Engineer: The starting design is an antibody Fv against a DUF2188 domain-containing protein.

Target: MSPRKTHHVAPDSQGGWNVKRGGAERVSKHFDTKKDAVDYGRQVSNNQNSELIIHGKDGRIQQSDSHGNDPCPPKDKNK

Starting design: VH: EVQLVESGGGLVQPGGSLRLSCAASGYTFSLYHIHWVRQAPGKGLEWIGGISLSSGSTIFSPKFKGRFTISADTSKNTAYLQMNSLRAEDTAVYYCARSFGTEPFRYWGQGTLVTVSS VL: DIQMTQSPSSLSASVGDRVTITCRASSSIRYHFLHWYQQKPGKAPKLLIYSASSLQSGVPSRFSGSRSGTDFTLTISSLQPEDFATYYCQQLSNDGTFGQGTKVEIK

The two are predicted to dock like this:
């Protein structure tokens, strides 16, 4: 089984939030707010059947959303 | 071409300090994370910690918290490992590697040797 | 804290043998957190497999990876002379925990 691709929502060092496809060198799109970046990230990851990785302000992974397609997902944690 | 080059290794006495550098080129430095990994002679890989260049935040393996610090200078595209109160068991080759989130360590430096000996 | 327990610690094999190395996570992890590296003496580690089963560019197809529950497996279908090395699994999330390594030696 081939693993799905990933998309990341991550902070920008100069402010705002980026959506970046895993393995890509360039940011896909930049947003002023985390909410807008996450909304976009959910849309593209769902449309491409890929994993969404959401980072916090400190750059740490806070959330990973498989859209129900991971055969062995980790247990949900309260967000 | 993505390149990482470590420097600053050498011979140091127990109790001493040393700062290692990881000079990065060929990519947007502030978009990624830099990690430090060491390997004692004949031993396995040991993750020390990493720094997010988008936020400046660091994460450490609990073993190294307190004696080692990680920093970066974005104007020089360079990350640093400051090692204090060095001991003989800190003798190792020290590598830096680039990551982003769950993306693997695709790019490694060639390593720099630190020898802690009286 | 996720611990990665790798087995065996070493093995001896002949050219042409099928080699299997196992890495067990102490609790469930997503497959895209798990990576495999090859290291030869005096060299930096080299990525082989990422996200449990994806083959890194330039890596021969005799290398493959799989998952069953918390067990992750690296397989070399037909061992070649250049494959004698040490292999490491890694869980990479906020931290980057490595397994202990498996040394593959010539018989």
């Amino acid at each position: 089984m081939s693993p799905r691709k990933t998309h990341h929502v991550a902070p920008d060092s100069q402010g705002g939030w980026n959506v970046k496809r895993g393995g890509a060198e360039r940011v896909s799109k930049h947003f002023d707010t985390k909410k807008d970046a996450v909304d976009y990230g959910r849309q593209v990851s769902n449309n491409q059947n890929s994993e969404l990785i959401i980072h916090g302000k400190d750059g740490r992974i806070q959330q990973s959303d498989s859209h129900g397609n991971d055969p062995c997902p980790p247990k949900d944690k309260n967000k | 071409e993505v390149q990482l080059v470590e420097s600053g290794g050498g011979l140091v006495q127990p109790g001493g300090s040393l700062r290692l550098s990881c000079a990065a080129s060929g990519y947007t430095f502030s978009l990624y994370h830099i990690h430090w990994v060491r390997q004692a002679p004949g031993k396995g890989l040991e993750w020390i910690g990493g720094i997010s260049l988008s936020s400046g935040s660091t994460i450490f393996s609990p073993k190294f918290k307190g004696r080692f610090t990680i920093s970066a200078d974005t104007s020089k595209n360079t990350a640093y490992l400051q090692m204090n109160s060095l001991r003989a068991e800190d003798t190792a080759v020290y590598y830096c590697a680039r990551s982003f989130g769950t993306e693997p360590f695709r790019y490694w430096g060639q390593g720099t040797l630190v020898t802690v000996s009286s | 804290d996720i611990q990665m327990t790798q087995s065996p610690s070493s093995l001896s094999a002949s050219v042409g043998d099928r080699v299997t190395i196992t890495c067990r996570a102490s609790s469930s992890i997503r497959y895209h957190f798990l990576h495999w590296y090859q290291q030869k003496p005096g060299k930096a580690p080299k990525l082989l497999i990422y996200s449990a089963s994806s083959l890194q560019s330039g890596v021969p197809s005799r290398f493959s990876g799989s998952r069953s529950g918390t067990d992750f497996t690296l397989t070399i279908s037909s061992l070649q002379p250049e494959d004698f090395a040490t292999y490491y699994c890694q869980q990479l999330s906020n931290d980057g925990t490595f397994g202990q390594g498996t040394k593959v030696e010539i018989k």

How does it sit?

Analyst: Both the structures and the binding changes are a model's predictions, not measurements. Binder residues carry HC or LC, for heavy or light chain, numbered sequentially along each; unmarked residues are the target's.

HC Phe100 rests against His8, Ala10, Lys20 and His55. HC Tyr32 lies along Lys20, HC Arg98 forms a salt bridge with Glu25, and the second HC loop meets Asp58 and Arg60. The LC reaches Pro3, Glu51, Ile61 and Asp70.

Engineer: What happens with glutamine in place of LC Arg30 and phenylalanine in place of LC Ser54?

Analyst: This mutant ranks better and becomes the current lead. LC Gln30 gives up salt bridges to Glu51 and Asp70 but still hydrogen-bonds to Ser64. LC Phe54 extends serine's Pro3 contact to Arg4 and Lys5. The ring's broader surface may help, though either edit could be responsible.

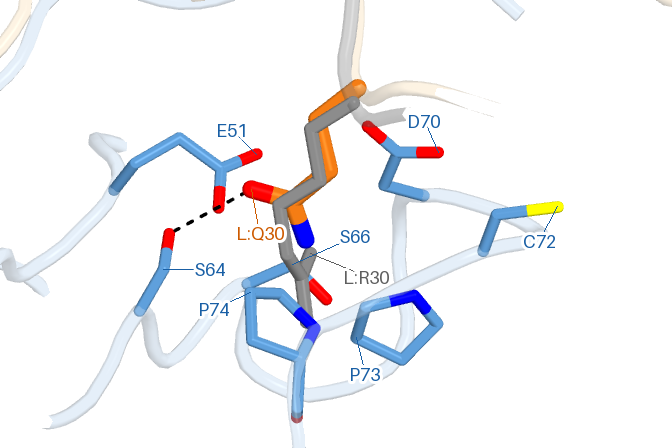
Glutamine in place of LC Arg30 near Glu51, Ser64 and Asp70, with the old side chain gray, the new orange and target residues blue. Dashes in these pictures mark polar contacts in a single prediction; the description keeps to bonds found in a majority of the models.

Engineer: And lysine in place of HC Tyr32, with serine in place of HC Phe100?

Analyst: A large predicted loss, with no reliable placement on the target. Both original rings touched Lys20, so removing them probably strips away central packing, while the new lysine could repel Lys20.

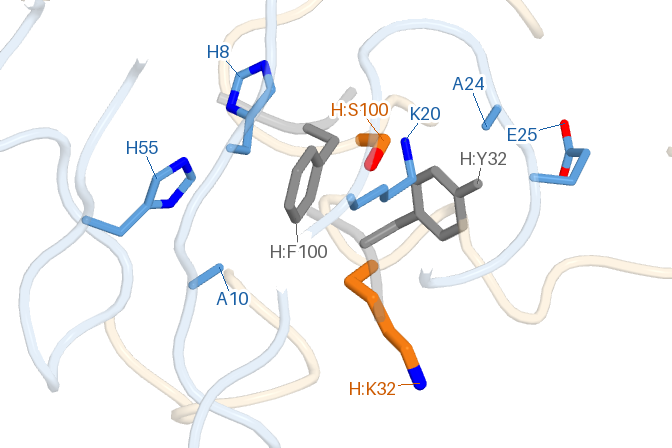
Lysine in place of HC Tyr32 and serine in place of HC Phe100, overlaid near His8, Lys20 and Glu25.

Engineer: Tyrosine in place of HC Ser54, and serine in place of LC Asn94?

Analyst: The mutant ranks far worse, and its position is uncertain. HC Ser54 only grazed Pro11 and Ser13, while LC Asn94 touched Arg60 and bonded to Ile61's backbone. Tyrosine may crowd the first site, or serine fall short at the second.

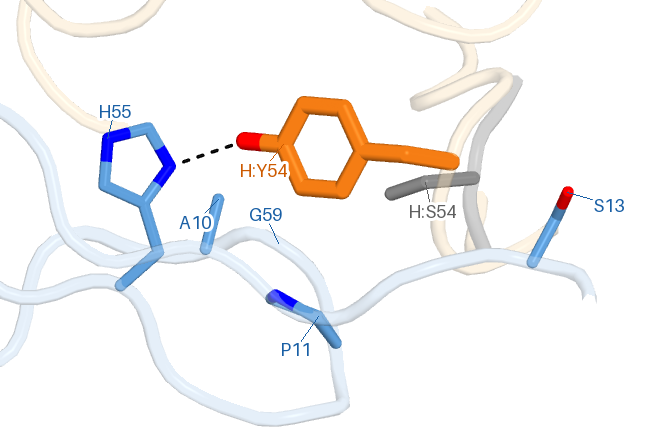
Tyrosine in place of HC Ser54, near Pro11 and Ser13.

Engineer: What about phenylalanine in place of HC Tyr32?

Analyst: The modelled interaction gets much stronger, making this the current lead. Tyrosine hydrogen-bonded to Glu25; phenylalanine packs against it instead and keeps Lys20. Apparently the ring suits the hydrocarbon stretches of these charged side chains, and the hydroxyl costs more than it returns.

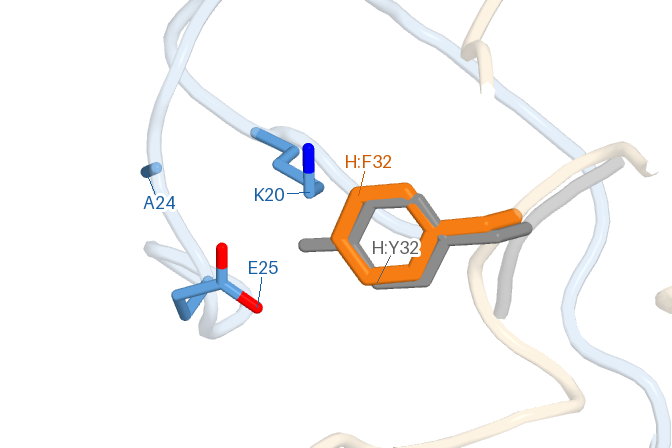
Phenylalanine in place of HC Tyr32, beside Lys20 and Glu25.

Engineer: How do asparagine in place of HC Glu103 and methionine in place of LC Phe33 fare?

Analyst: Together they are predicted to diminish binding. The shorter, neutral HC Asn103 keeps Gly22 but drops glutamate's hydrogen bonds to Thr6 and the Gly23 backbone. LC Met33 loses the ring's contact with Pro74. Either change could matter.

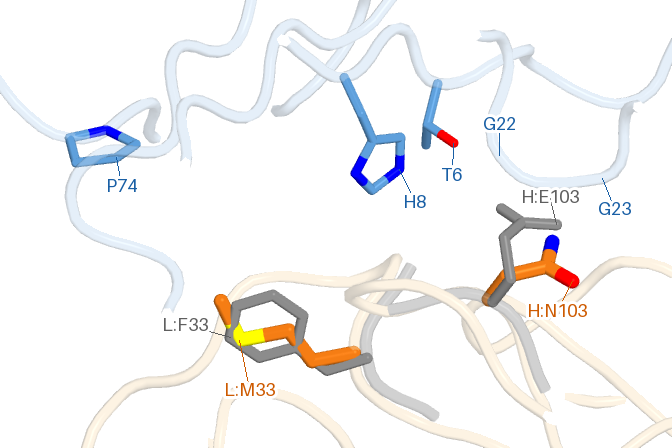
Asparagine in place of HC Glu103 and methionine in place of LC Phe33, near Thr6, Gly23 and Pro74.

Engineer: Valine in place of LC Ser53?

Analyst: It ranks worse. Valine presses on Pro3, which serine only brushed, but LC Tyr31 loses Met1 and Ser2, and LC Tyr50 loses its bond to Lys5. The extra bulk may displace the target's N-terminus.

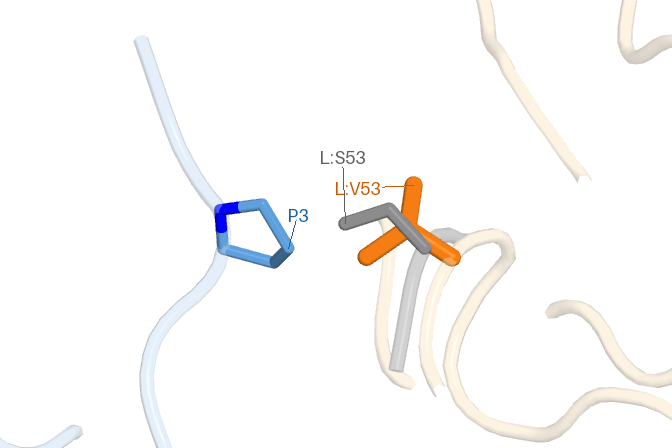
Valine in place of LC Ser53, beside Pro3.

Engineer: Suppose we take valine in place of HC Leu31 and phenylalanine in place of HC Leu53.

Analyst: The modelled interaction gets much weaker. HC Val31 keeps Val27 and adds Lys20, and HC Phe53 skims Ser13 as leucine did. Elsewhere, HC Phe100 loses His55 and LC His32 its bond to Ser64. The local contacts don't explain so large a drop.

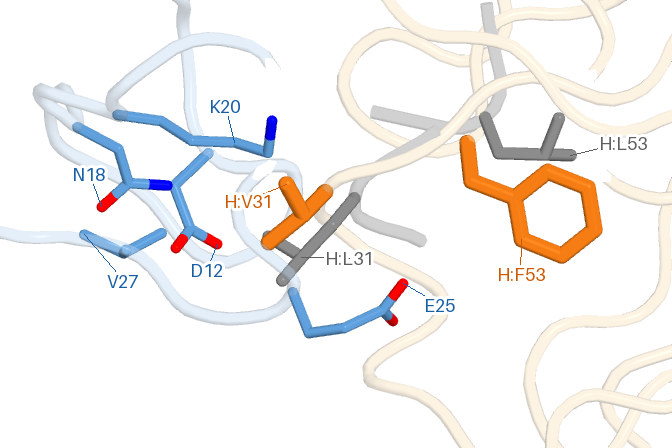
Valine in place of HC Leu31 and phenylalanine in place of HC Leu53, near Asp12, Lys20 and Val27.

Engineer: And leucine in place of HC Ser54?

Analyst: That brings a large predicted loss. In the current lead, this serine hydrogen-bonds to Pro11's backbone. Leucine reaches Asn18 and makes a backbone bond with Ser13, but the binder shifts, separating HC Phe32 from Lys20 and HC Leu31 from Val27. Leucine seems too long for this spot.

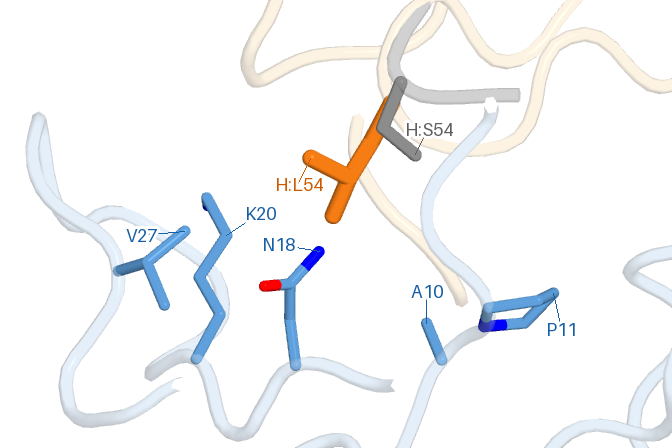
Leucine in place of HC Ser54, overlaid near Pro11 and Asn18.

Engineer: What of leucine in place of HC Ser30, plus phenylalanine in place of LC Tyr31?

Analyst: This mutant ranks far worse. HC Leu30 firms up a faint contact with Ser13. LC Phe31, however, touches only Arg4, whereas tyrosine covered Met1, Ser2, Pro3 and Asp70 and bonded to Met1's backbone. This hydroxyl may be useful, though the paired edits leave that open.

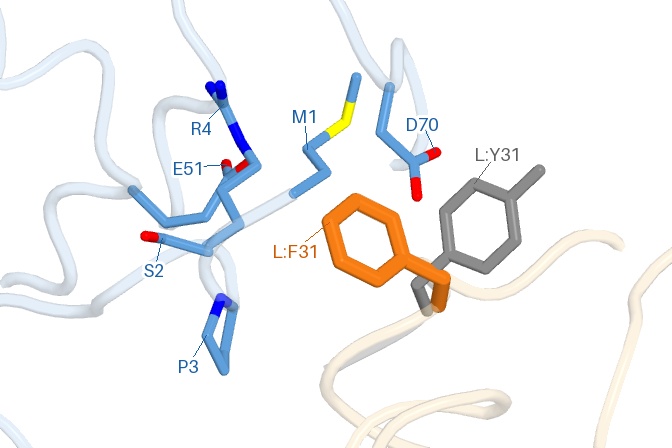
Phenylalanine in place of LC Tyr31, near Met1, Pro3, Arg4 and Asp70.

Engineer: Serine in place of HC Arg106?

Analyst: It is predicted to diminish binding. Arginine only brushed Gly23, and serine makes no lasting contact. LC Tyr31 also trades the N-terminus for Glu51, so the effect may be indirect.

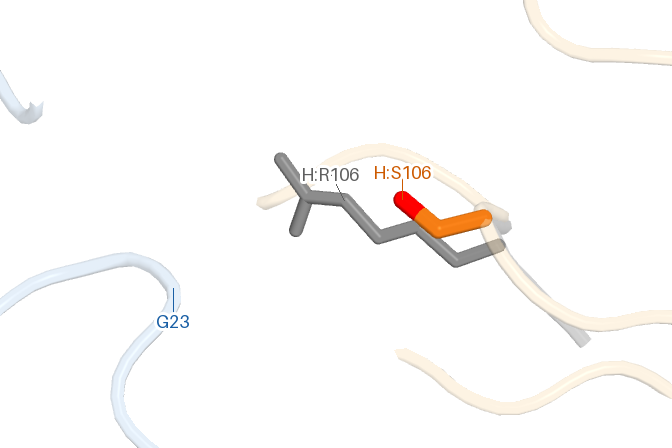
Serine in place of HC Arg106, near Gly23.

Engineer: How about valine in place of HC Phe32?

Analyst: The modelled interaction gets far weaker. Valine loses Lys20 and Glu25, merely grazing Pro11 and Gly59 as the binder shifts, and HC Phe100 leaves His55. A small branched side chain apparently cannot fill the ring's space.

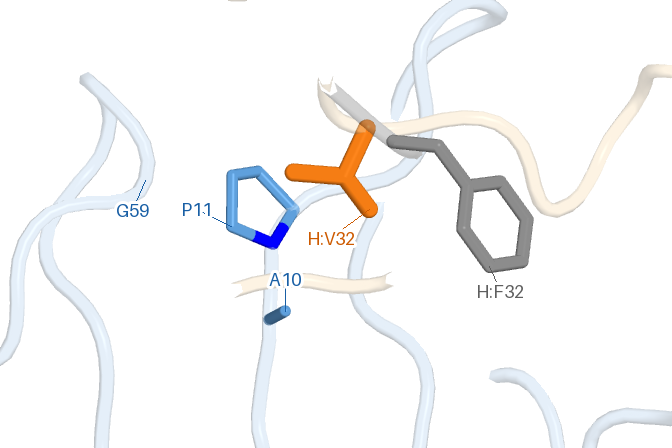
Valine in place of HC Phe32, overlaid near Pro11 and Gly59.

Engineer: Histidine in place of HC Arg98, with alanine in place of LC Ser27?

Analyst: They rank far worse, and no dependable binding arrangement emerges. LC Ser27 had no steady target contact, so suspicion falls on the HC edit: histidine, shorter and mostly neutral, is unlikely to keep the Glu25 salt bridge.

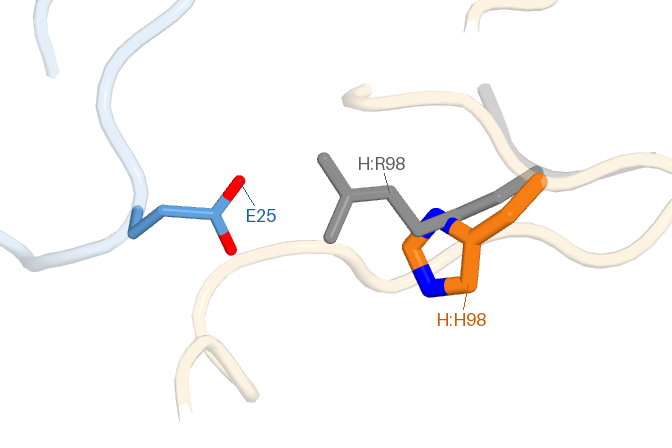
Histidine in place of HC Arg98, overlaid near Glu25.

Engineer: And leucine in place of HC Ser30, paired with glutamate in place of HC Phe100?

Analyst: A large predicted loss, with the binder's placement unresolved. Burying a charge where the ring met His8, Ala10, Lys20 and His55 is probably costly. Still, HC Leu30, near Ser13, appeared in another poor mutant and may contribute.

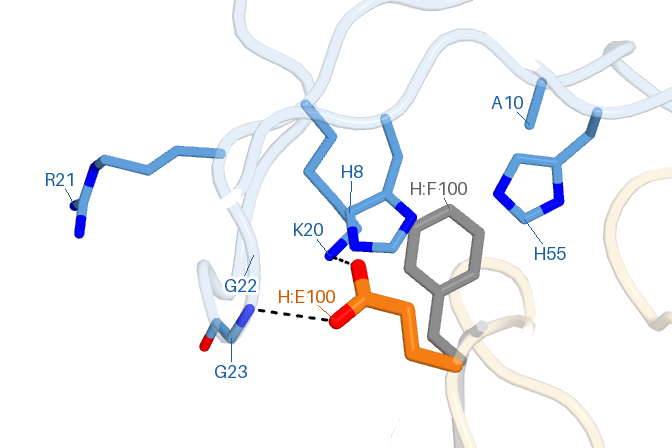
Glutamate in place of HC Phe100, near His8, Ala10, Lys20 and His55.

Engineer: What about threonine in place of HC Ser52 and valine in place of HC Ser54?

Analyst: The pair is predicted to boost binding and gives the current lead. HC Thr52 bonds to Asp58's backbone and packs against Gly59, both of which serine only skimmed. HC Val54 exchanges the Pro11 hydrogen bond for packing along Pro11, Asp12 and Ser13. HC Ser30 and HC Ser57 gain bonds to Ser13 and Arg60, respectively. Compact branching may fit where leucine didn't, but neither edit is isolated.

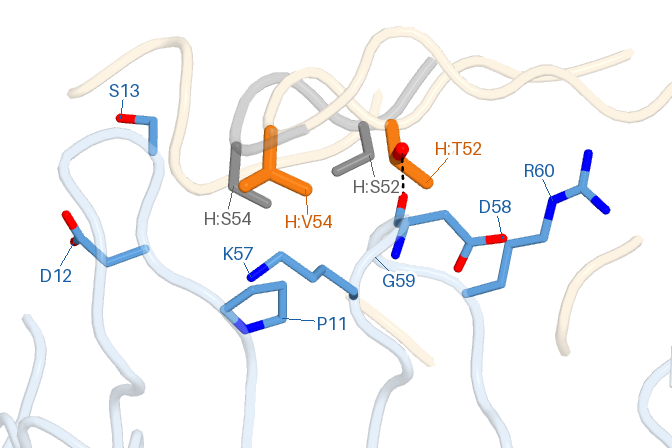
Threonine in place of HC Ser52 and valine in place of HC Ser54, near Pro11, Ser13, Asp58 and Gly59.

Engineer: Tyrosine in place of HC Phe32, and arginine in place of LC Tyr50?

Analyst: This ranks worse. HC Tyr32 keeps Lys20 but swaps packing on Glu25 for a bond to its backbone. LC Arg50 loses the Lys5 hydrogen bond and hardly reaches Gly22 and Gly23. The result fits the earlier preference for phenylalanine, though arginine near the basic N-terminus could also hurt.

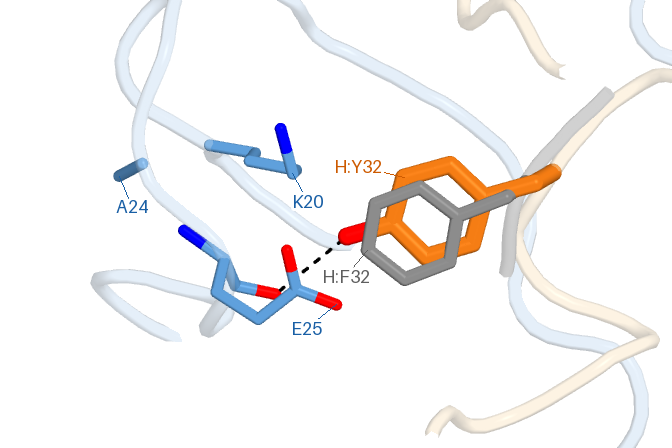
Tyrosine in place of HC Phe32, beside Lys20 and Glu25.

Engineer: And leucine in place of HC Phe32, with threonine in place of HC Gly101?

Analyst: The modelled interaction gets much weaker. HC Leu32 holds neither Lys20 nor Glu25. HC Thr101 packs against His55, which glycine only grazed, but HC Thr52 loses its bond to Asp58. Losing the ring and crowding the loop are both plausible causes.

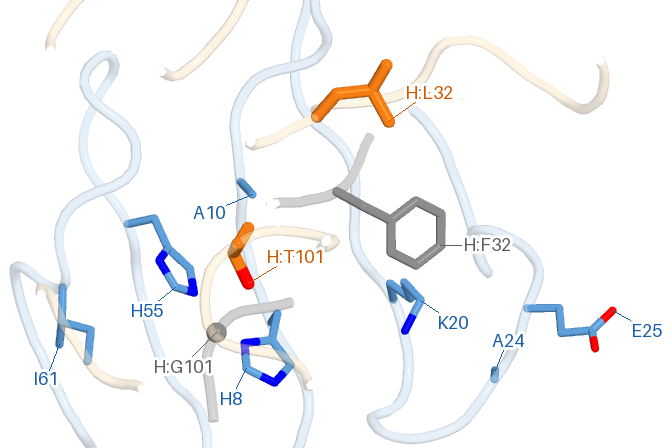
Leucine in place of HC Phe32 and threonine in place of HC Gly101, near Lys20, Glu25 and His55.

Engineer: Which design comes out on top?

Analyst: The one carrying HC Phe32, HC Thr52, HC Val54, LC Gln30 and LC Phe54. It ranks far better than the start, with a confidently predicted interface.

Final design: VH: EVQLVESGGGLVQPGGSLRLSCAASGYTFSLFHIHWVRQAPGKGLEWIGGITLVSGSTIFSPKFKGRFTISADTSKNTAYLQMNSLRAEDTAVYYCARSFGTEPFRYWGQGTLVTVSS VL: DIQMTQSPSSLSASVGDRVTITCRASSSIQYHFLHWYQQKPGKAPKLLIYSASFLQSGVPSRFSGSRSGTDFTLTISSLQPEDFATYYCQQLSNDGTFGQGTKVEIK

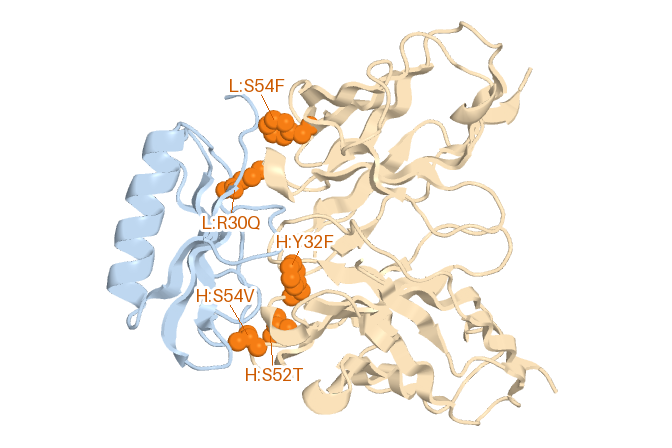
The final complex, with the target pale blue, the binder pale orange and changed side chains as orange spheres.

Engineer: So what does this target want?

Analyst: The predictions favor aromatic packing around Lys20, most clearly from HC Phe32, with HC Phe100 also covering His8, Ala10 and His55. They favor compact side chains at HC 52 and 54, against the Asp58 and Pro11 loops, and rings at LC 31 and 54 along the N-terminus.

Judging from paired edits, the polar partners worth keeping are HC Arg98 for Glu25, HC Glu103 for Thr6 and Gly23, LC Gln30 for Ser64, LC Tyr50 for Lys5 and LC Asn94 for Ile61.

The predictions argue against losing either central ring, long side chains at HC 54, valine at LC 53 and serine at HC 106. An added contact often fails to pay when its neighbors lose theirs.